# A minibinder against the Streptomyces whiE locus 16.7 kDa protein

The starting design is a helical minibinder of 72 residues that sits against the 16.7 kDa protein of the Streptomyces whiE locus, mainly through its third and fourth helices and its C-terminal tail.

Target sequence: MAAEAPAGRPTGTAEPRVTKVAAADVPSSPRHGGDLRIVLGPATTGVASGFMGTGLLAAGERIREHYHPYSDEFMYVVQGALEVTTDGKDVHRVTAGEGILIPRMTRHKMLNDGTVPTFVVFHSCPLAPRPELGHVDTEEDDPDET

Starting design: MAKSLADYFGSPEILEYALENLSKEELAEILKPFFGDKADKIVDFAYKQVKENGRTAEQIYWWLWLISNGQF

This is the structural model for those sequences.
């Protein structure tokens, strides 16, 4: 027998609605390494599946090395170029019109080593089970021993 | 010298209490050591999402972590 057709979307507030958000209306991230904004995500849309943001990196700006244990990252370069280093050794130069997939558990860092600003769109999914589990910094300086 | 966001809000429930009982100015002052000059705008945005768009404290908690970690 044919499968039953899916039920329609529930009424009320159980699911996110179609939502448009301007990046200009979203505060930038307080972390250094450019102007990073989470444009579509839990706070702006109520979505639980992932988030999408923008990054504007001036010449010479960088993003410190880290990885995401649960999320894959899809990044698209709109303007400029970006050097992406994965696993501490593999260098990828991503230029305007190109995208890069950075799978979960992959250490990565980013540098705009050019002379013009670089503008990117990035999307990460799925969300970690809890937000504090979603990001692991891996750049350690000389920690005080003892 | 910045500490983890967990040192300020270890759960969505603690953030919910703060959103319900503090003014925007009070919450921004508490978060200024972590968010710096952006604390006022971050808190204004959070209150707006709750009041105008029906966001829950848990959704705001997610966002605070995402912007604090630089998720890129």
């Amino acid at each position: 027998m044919a499968a039953e057709a899916p039920a329609g979307r529930p009424t009320g507030t159980a699911e996110p609605r179609v939502t448009k958000v301007a990046a200009a209306d979203v505060p930038s991230s307080p972390r250094h390494g450019g102007d990073l904004r989470i444009v579509l995500g839990p706070a702006t849309t109520g979505v639980a599946s992932g988030f999408m943001g923008t990054g504007l990196l001036a010449a010479g700006e960088r993003i410190r090395e880290h990885y995401h244990p649960y999320s894959d990252e899809f990044m698209y370069v709109v303007q400029g170029a970006l050097e992406v280093t994965t696993d501490g050794k593999d260098v990828h130069r991503v230029t305007a019109g190109e995208g890069i997939l950075i799978p979960r558990m992959t250490r990565h860092k980013m540098l705009n080593d050019g002379t013009v600003p670089t503008f990117v769109v990035f999307h990460s999914c799925p969300l970690a089970p809890r937000p504090e589990l979603g990001h692991v910094d891996t750049e350690e300086d000389d920690p005080d021993e003892t | 010298m910045a500490k983890s966001l967990a040192d300020y809000f270890g759960s969505p429930e603690i953030l919910e209490y703060a959103l319900e009982n503090l003014s925007k100015e009070e919450l921004a002052e508490i978060l200024k050591p972590f968010f710096g000059d952006k604390a006022d705008k971050i808190v204004d945005f959070a209150y707006k999402q709750v009041k105008e768009n029906g966001r829950t404290a848990e959704q705001i908690y997610w966002w605070l972590w995402l912007i604090s970690n630089g998720q890129f």

Binder Phe35 in helix 2, with Lys38 and Phe45 in helix 3, covers the target stretch from Val26 to Pro30. In helix 4, Trp62 and Trp65 meet the target loop around Pro131, while Leu66 rests on target Ile38 and Phe51. The tail places Phe72 in a hydrophobic pocket among the target's strands.

All structures and binding effects here come from computation, not experiment. Each trial mutates the best design so far, called the incumbent.

## The tail and its pocket

Trial 1 models Gln71Phe and Phe72Leu in the tail, and the complex is predicted to be essentially unaffected. Phe71 reaches beyond target Phe51 to neighbors including Leu36 and Ile38, while the smaller Leu72 touches less of the pocket. Gains and losses may cancel, and the starting design stays.

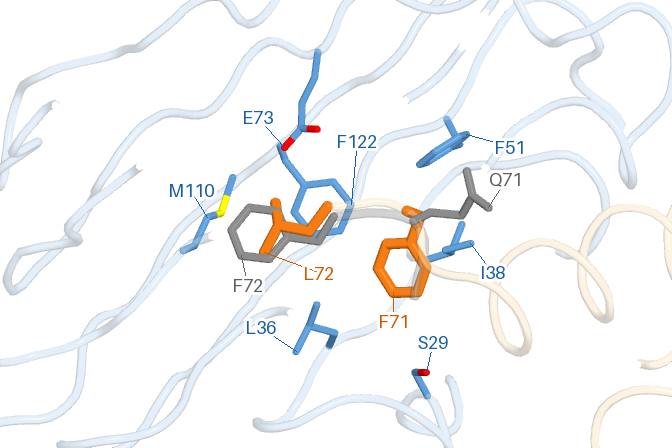
Phe72Leu and Gln71Phe, with old side chains gray and new ones orange, near target Leu36, Ile38, Phe51 and Phe122 in blue. Throughout, dashed lines are the polar contacts of just the one model drawn; the text follows the consensus of the predictions, so the two can differ.

Trial 2 combines Tyr61Arg, Trp65Phe and Phe72Ile, which are estimated to boost binding. In helix 4, Arg61 keeps the tyrosine's contact with target Pro131 and adds a salt bridge to Glu132, while Phe65 retains the tryptophan's partners. Ile72 touches less of the pocket, but its backbone now hydrogen-bonds to target His68 and His108 as well as His66. The new polar contacts plausibly help, and all three mutations enter the incumbent.

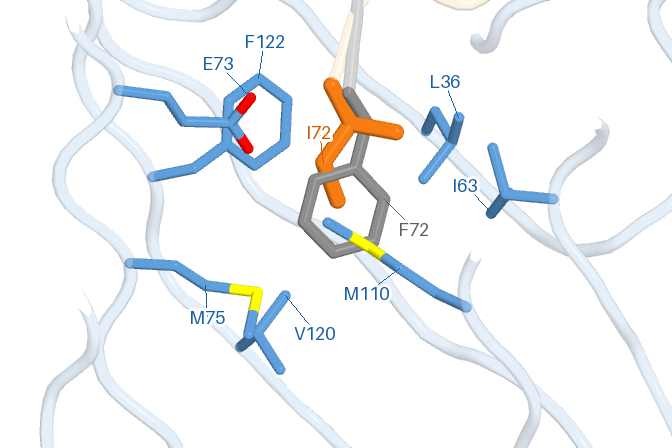
Phe72Ile among target Leu36, Ile63, Met110 and Phe122.

With Phe45Tyr and Ile72Lys, trial 3 is predicted to bind far worse than the incumbent. Tyr45 keeps the same target partners, Val26, Pro27 and Thr44, whereas Lys72 makes no lasting contact. The cost of burying a charge in a hydrophobic pocket is a likely cause, though the tyrosine may contribute.

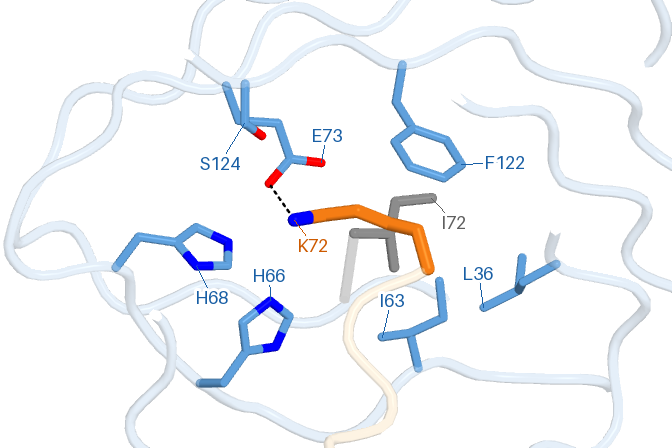
Ile72Lys with target Leu36, Ile63, His66 and Phe122.

Trial 4 carries Phe35Val, Gln49Arg and Ile72Leu, and one would expect it to bind much more weakly. The model cannot place this variant reliably, so no new contacts can be read. Leu72 is tolerated in trial 1, which points toward the smaller side chain facing target Pro30, or the new helix 3 charge near target Ala43 and Thr44.

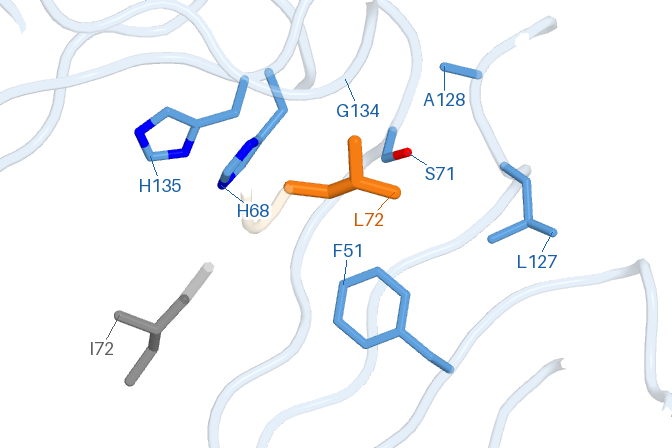
Ile72Leu, overlaid on the incumbent's pose, with target Phe51, His68, Leu127 and His135.

## Helices 3 and 4 and the target's prolines

In trial 5, the Arg61Tyr and Asn69Lys variant shows greatly reduced predicted binding. Tyr61 still touches target Pro131 but cannot form the salt bridge to Glu132, which suggests that the charge matters. At the end of helix 4, Lys69 also moves a backbone hydrogen bond from target Arg31 to His32, and the tail loses its hold on target His68.

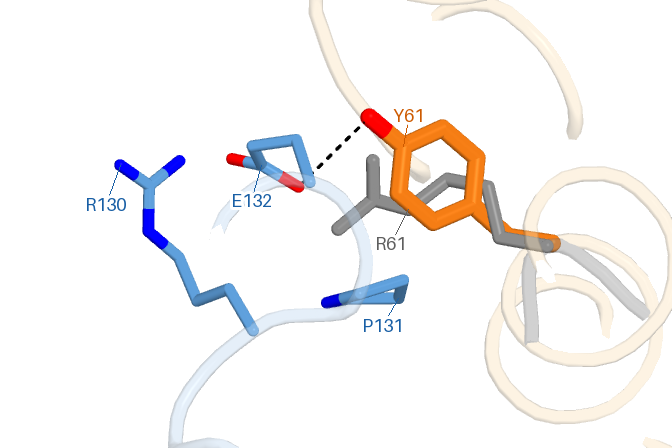
Arg61Tyr beside target Arg130, Pro131 and Glu132.

When Lys41Met, Phe45Ser and Glu58Val are modeled in trial 6, the complex is strongly destabilized, and no dependable arrangement emerges. Binder Lys41 and Glu58 only graze the target in the incumbent, whereas Phe45 covers target Val26, Pro27 and Thr44. Exchanging that broad ring for a small polar group seems the likeliest cause.

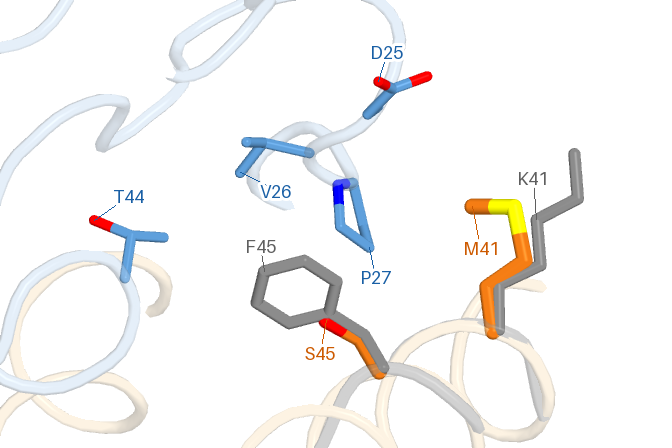
Phe45Ser and Lys41Met, overlaid on the incumbent's pose, near target Val26, Pro27 and Thr44.

For trial 7, the model estimates that Met1Ile, Lys41Leu and Phe65Leu leave binding about the same. Binder residue 1 remains without a stable contact. Leu41 settles onto target Pro27, which the lysine only brushes, while Leu65 keeps target Pro131 but loses Glu132. The incumbent stays.

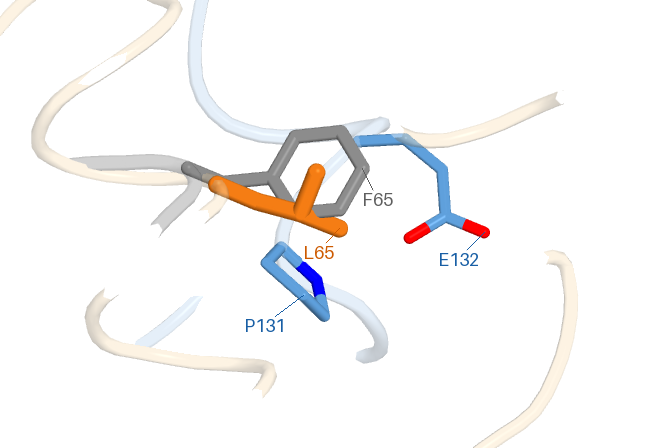
Phe65Leu beside target Pro131 and Glu132.

Trial 8 introduces Phe45Val and Gln59Val, and is computed to bind far worse than the incumbent. Its position on the target is uncertain. A short, branched valine may replace neither the ring over target Pro27 nor the glutamine against target Pro42, and it also tends to weaken helices.

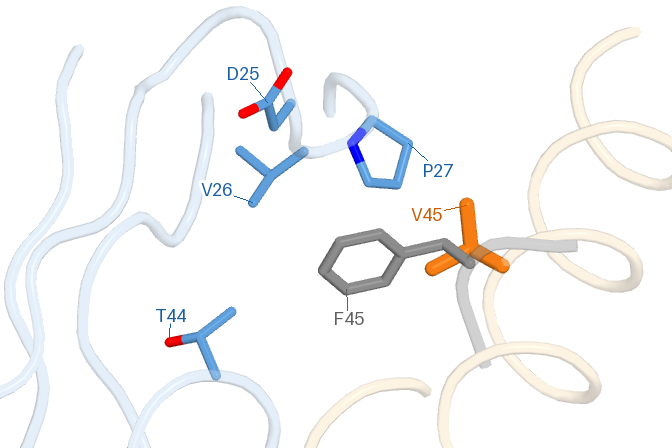
Phe45Val near target Asp25, Val26, Pro27 and Thr44.

One would expect the Phe34Ala, Glu58Gln and Leu66Val variant of trial 9 to bind much more weakly. Gln58 gains packing against target Pro131, and Val66 still reaches target Ile38 and Phe51, but binder Ile67 loses its backbone hydrogen bond to target Ser29. Valine may fit less snugly, or removing Phe34, which only skims target Pro30, may disturb the binder's own fold.

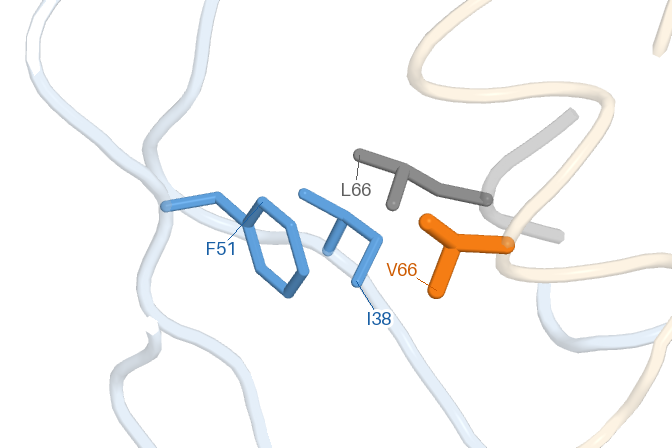
Leu66Val against target Ile38 and Phe51.

In trial 10, the Phe45Asn and Ile72Val variant shows reduced predicted binding. Asn45 hardly reaches the patch that phenylalanine covers. Val72 preserves the backbone hydrogen bonds but loses target Ile63 and Met110. Both mutations shed hydrophobic contact, and either could explain the decline.

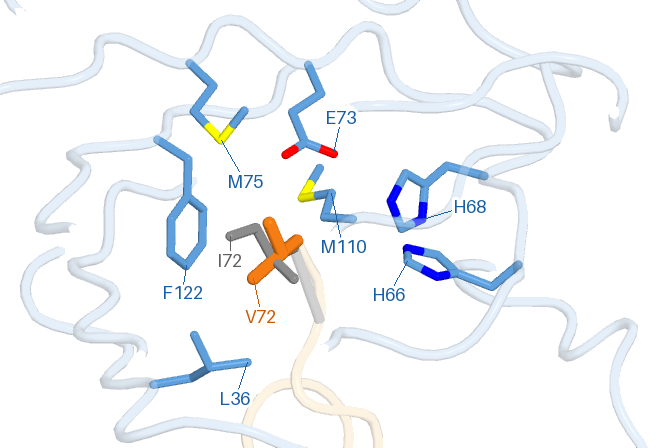
Ile72Val with target Leu36, His66, Met110 and Phe122.

When Phe65His and Asn69Lys are modeled in trial 11, the complex is greatly destabilized and has no well-defined geometry. In the incumbent, Phe65 lies on target Pro131 and Glu132, and Asn69 meets target Arg31 and His135. The more polar histidine may suit the proline surface poorly, but its effect is not isolated.

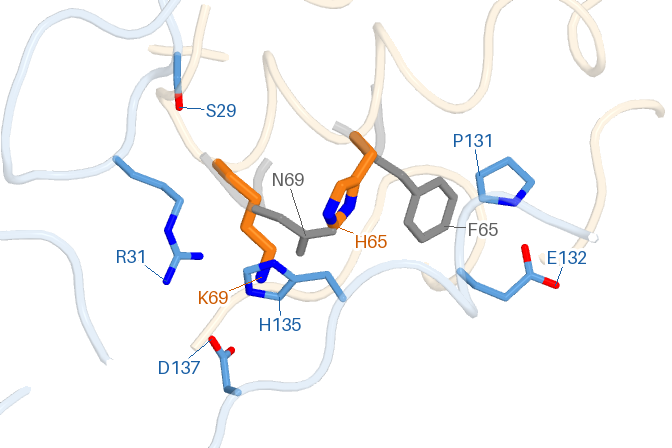
Phe65His and Asn69Lys, overlaid on the incumbent's pose, near target Arg31, Pro131, Glu132 and His135.

## Around target Pro30 and the neighboring strands

Trial 12 pairs Lys38Phe with Phe65Leu, which together are estimated to diminish binding. Phe38 keeps contact with target Pro30 but cannot make the lysine's hydrogen bonds to Ser28 and Ser29. Leu65 again loses target Glu132. Since that is tolerated in trial 7, the missing polar group at position 38 is the stronger suspect.

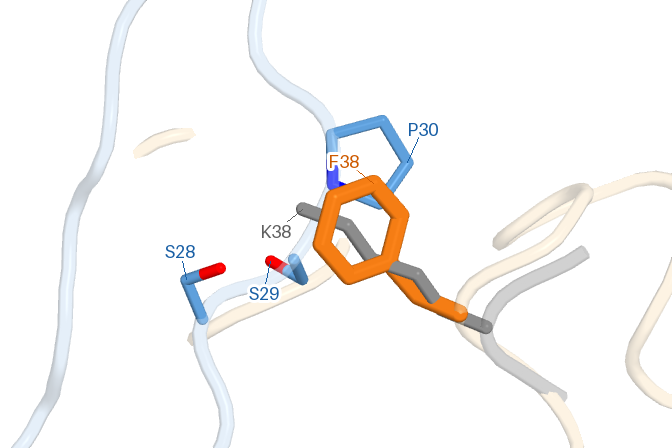
Lys38Phe beside target Ser28, Ser29 and Pro30.

With Phe35Asp and Leu66Met, trial 13 is predicted to bind worse than the incumbent. Asp35 still meets target Pro30, and Met66 still meets target Ile38 and Phe51, so the contacts do not explain the result. A carboxylate may simply be a poorer partner for proline than an aromatic ring is.

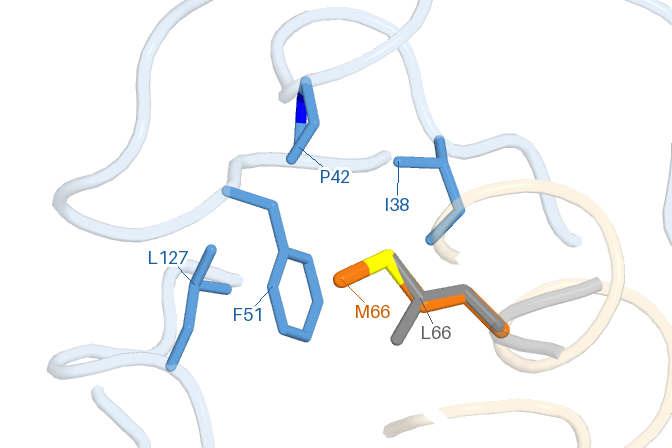
Leu66Met among target Ile38, Pro42, Phe51 and Leu127.

Trial 14 makes Arg61Lys, Trp63Phe and Ile72Leu, and one would expect it to bind about as tightly as the incumbent. Lys61 preserves the salt bridge to target Glu132, and Phe63 in helix 4 trades target Ile38 for Val26. Leu72 adds target Met75 and Val120 but drops the backbone bond to His68. Each mutation conserves its chemistry, and none is carried forward.

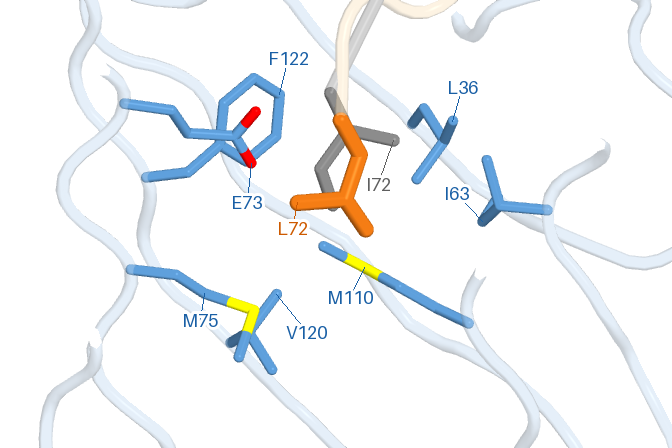
Ile72Leu among target Leu36, Met75, Val120 and Phe122.

In trial 15, the Ala6Leu, Lys38Asn and Asn69Lys variant shows essentially unchanged predicted binding. Asn38 retains only a hydrogen bond to target Ser28, now to its backbone, and binder Phe35 leaves target Pro30. In possible compensation, Leu6 near the N-terminus reaches target Glu132, and Lys69 forms a salt bridge with target Asp137. Lys69 is thus tolerable in some combinations, but the incumbent stays.

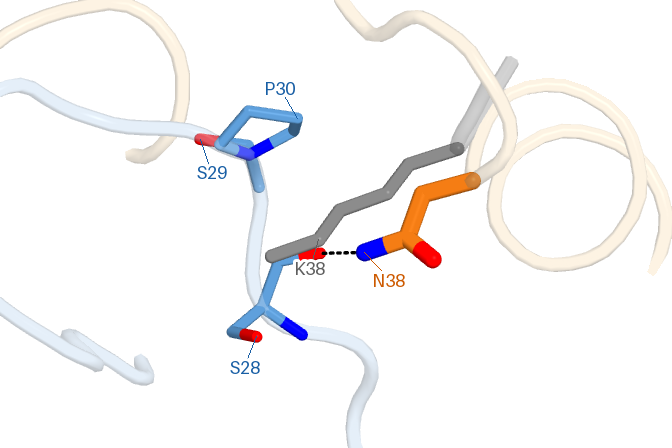
Lys38Asn beside target Ser28, Ser29 and Pro30.

## Around target Ala43 and along helix 4

When Phe45Tyr, Arg55Lys and Leu66Val are modeled in trial 16, the complex is strongly destabilized. In the loop before helix 4, Lys55 stays against target Ala43 and Thr45 but lacks the arginine's hydrogen bonds to their backbone. Tyr45 keeps only target Pro27, while Val66 retains the leucine's partners. Both also appear in earlier poor variants, so the blame may be shared.

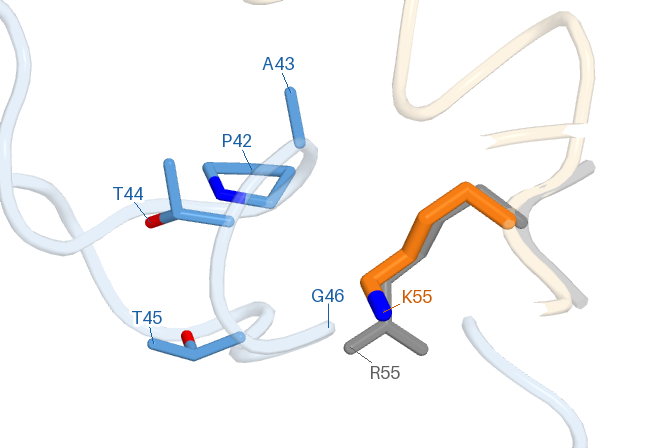
Arg55Lys near target Ala43, Thr44, Thr45 and Gly46.

For trial 17, the model estimates that Trp63Tyr and Phe65Asp sharply diminish binding, and it finds no trustworthy placement. Asp65 would put a negative charge beside target Glu132 and remove a ring from Pro131, a plausible double penalty. The effect of replacing the tryptophan against target Pro27, Ile38 and Ala43 cannot be separated from this.

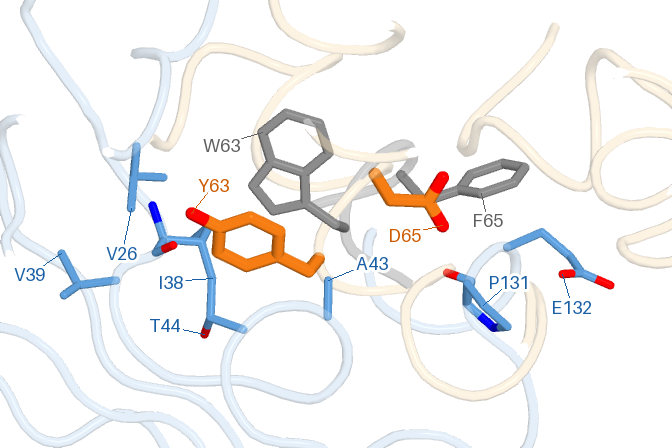
Trp63Tyr and Phe65Asp, overlaid on the incumbent's pose, near target Ile38, Ala43, Pro131 and Glu132.

With Trp63Gly and Gly70Ala, trial 18 is predicted to bind far better than the incumbent, and both mutations are kept. In the tail, Ala70 sets a methyl group against target Leu36, which glycine only grazes. Gly63 gives up nearly all the tryptophan's contacts, yet binder Ile42 now reaches target Pro27 and binder Phe45 reaches target Ala43. Removing bulk may let helix 3 settle closer, although neither mutation is tested alone.

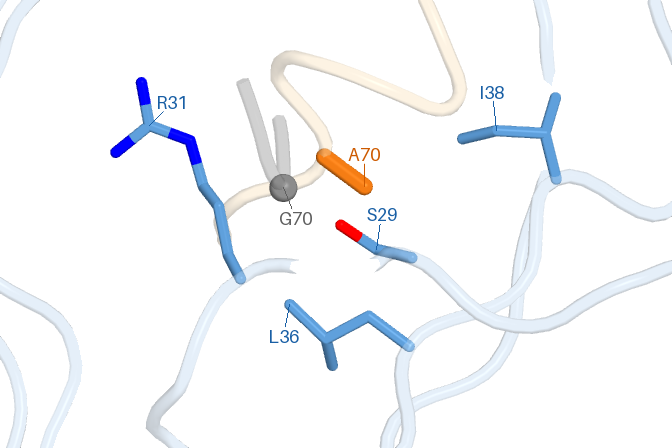
Gly70Ala with target Ser29, Arg31, Leu36 and Ile38.

Trial 19 applies Phe35Gly, Gln49Phe and Arg55Gln to this new incumbent, and one would expect much weaker binding. Phe49 adds contact with target Thr44, but Gly35 leaves target Pro30 almost uncovered. Gln55 bonds to the backbone of target Ala43 alone, where arginine also reaches Thr44 and Thr45. These losses plausibly outweigh the added packing.

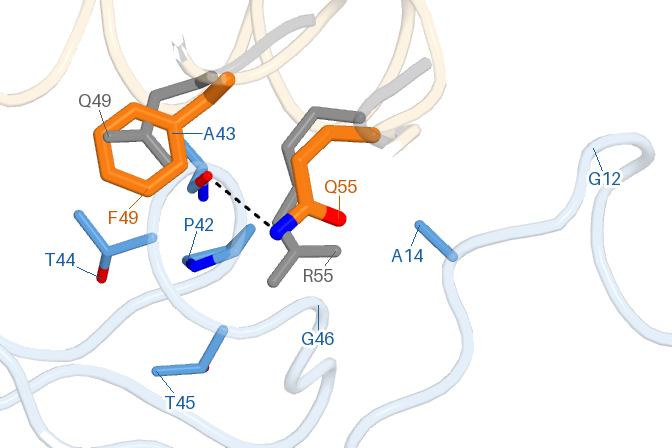
Arg55Gln and Gln49Phe near target Ala43, Thr44, Thr45 and Gly46.

## The whole interface

The best design is that of trial 18, carrying Tyr61Arg, Trp63Gly, Trp65Phe, Gly70Ala and Phe72Ile. It is predicted to bind far better than the start, with a confidently modeled interface.

Final design: MAKSLADYFGSPEILEYALENLSKEELAEILKPFFGDKADKIVDFAYKQVKENGRTAEQIRWGLFLISNAQI

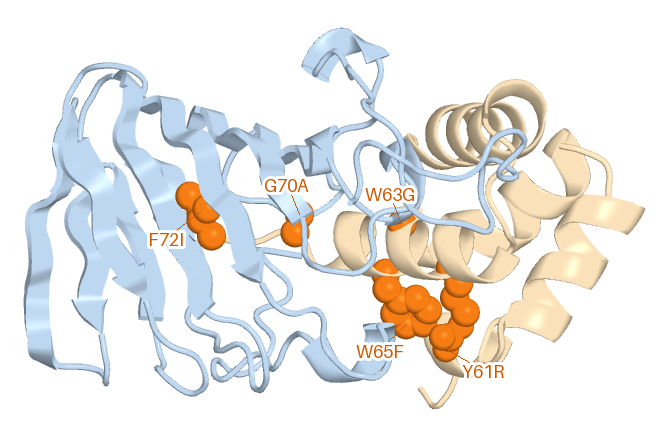
The final complex, with the target pale blue, the binder pale orange and side chains that differ from the start as orange spheres.

The predictions favor a binder that covers the target's prolines with hydrophobic side chains: Phe45 on target Pro27, Phe35 on target Pro30, and Phe65 on target Pro131, where leucine also seems tolerated. Binder Trp62 spans target Pro42 and Pro131 but is never varied. Against the target's strands, they favor Leu66 and an uncharged, bulky residue such as isoleucine or leucine at binder position 72, with its backbone bonded to the target's histidines.

Around this packing, the favored polar residues are arginine or lysine at 61 facing target Glu132, Arg55 along the target backbone from Ala43 to Thr45, and a hydrogen-bond donor at 38 near target Ser28. Larger is not always better, since Gly63 together with Ala70 gives the biggest predicted gain.

The predictions argue against a charge at binder position 72, polar residues at 65, valine at 66, and replacing Phe35 or Phe45 with small or polar side chains, including tyrosine at 45. Because every trial changes several residues, each of these preferences is an inference from combinations.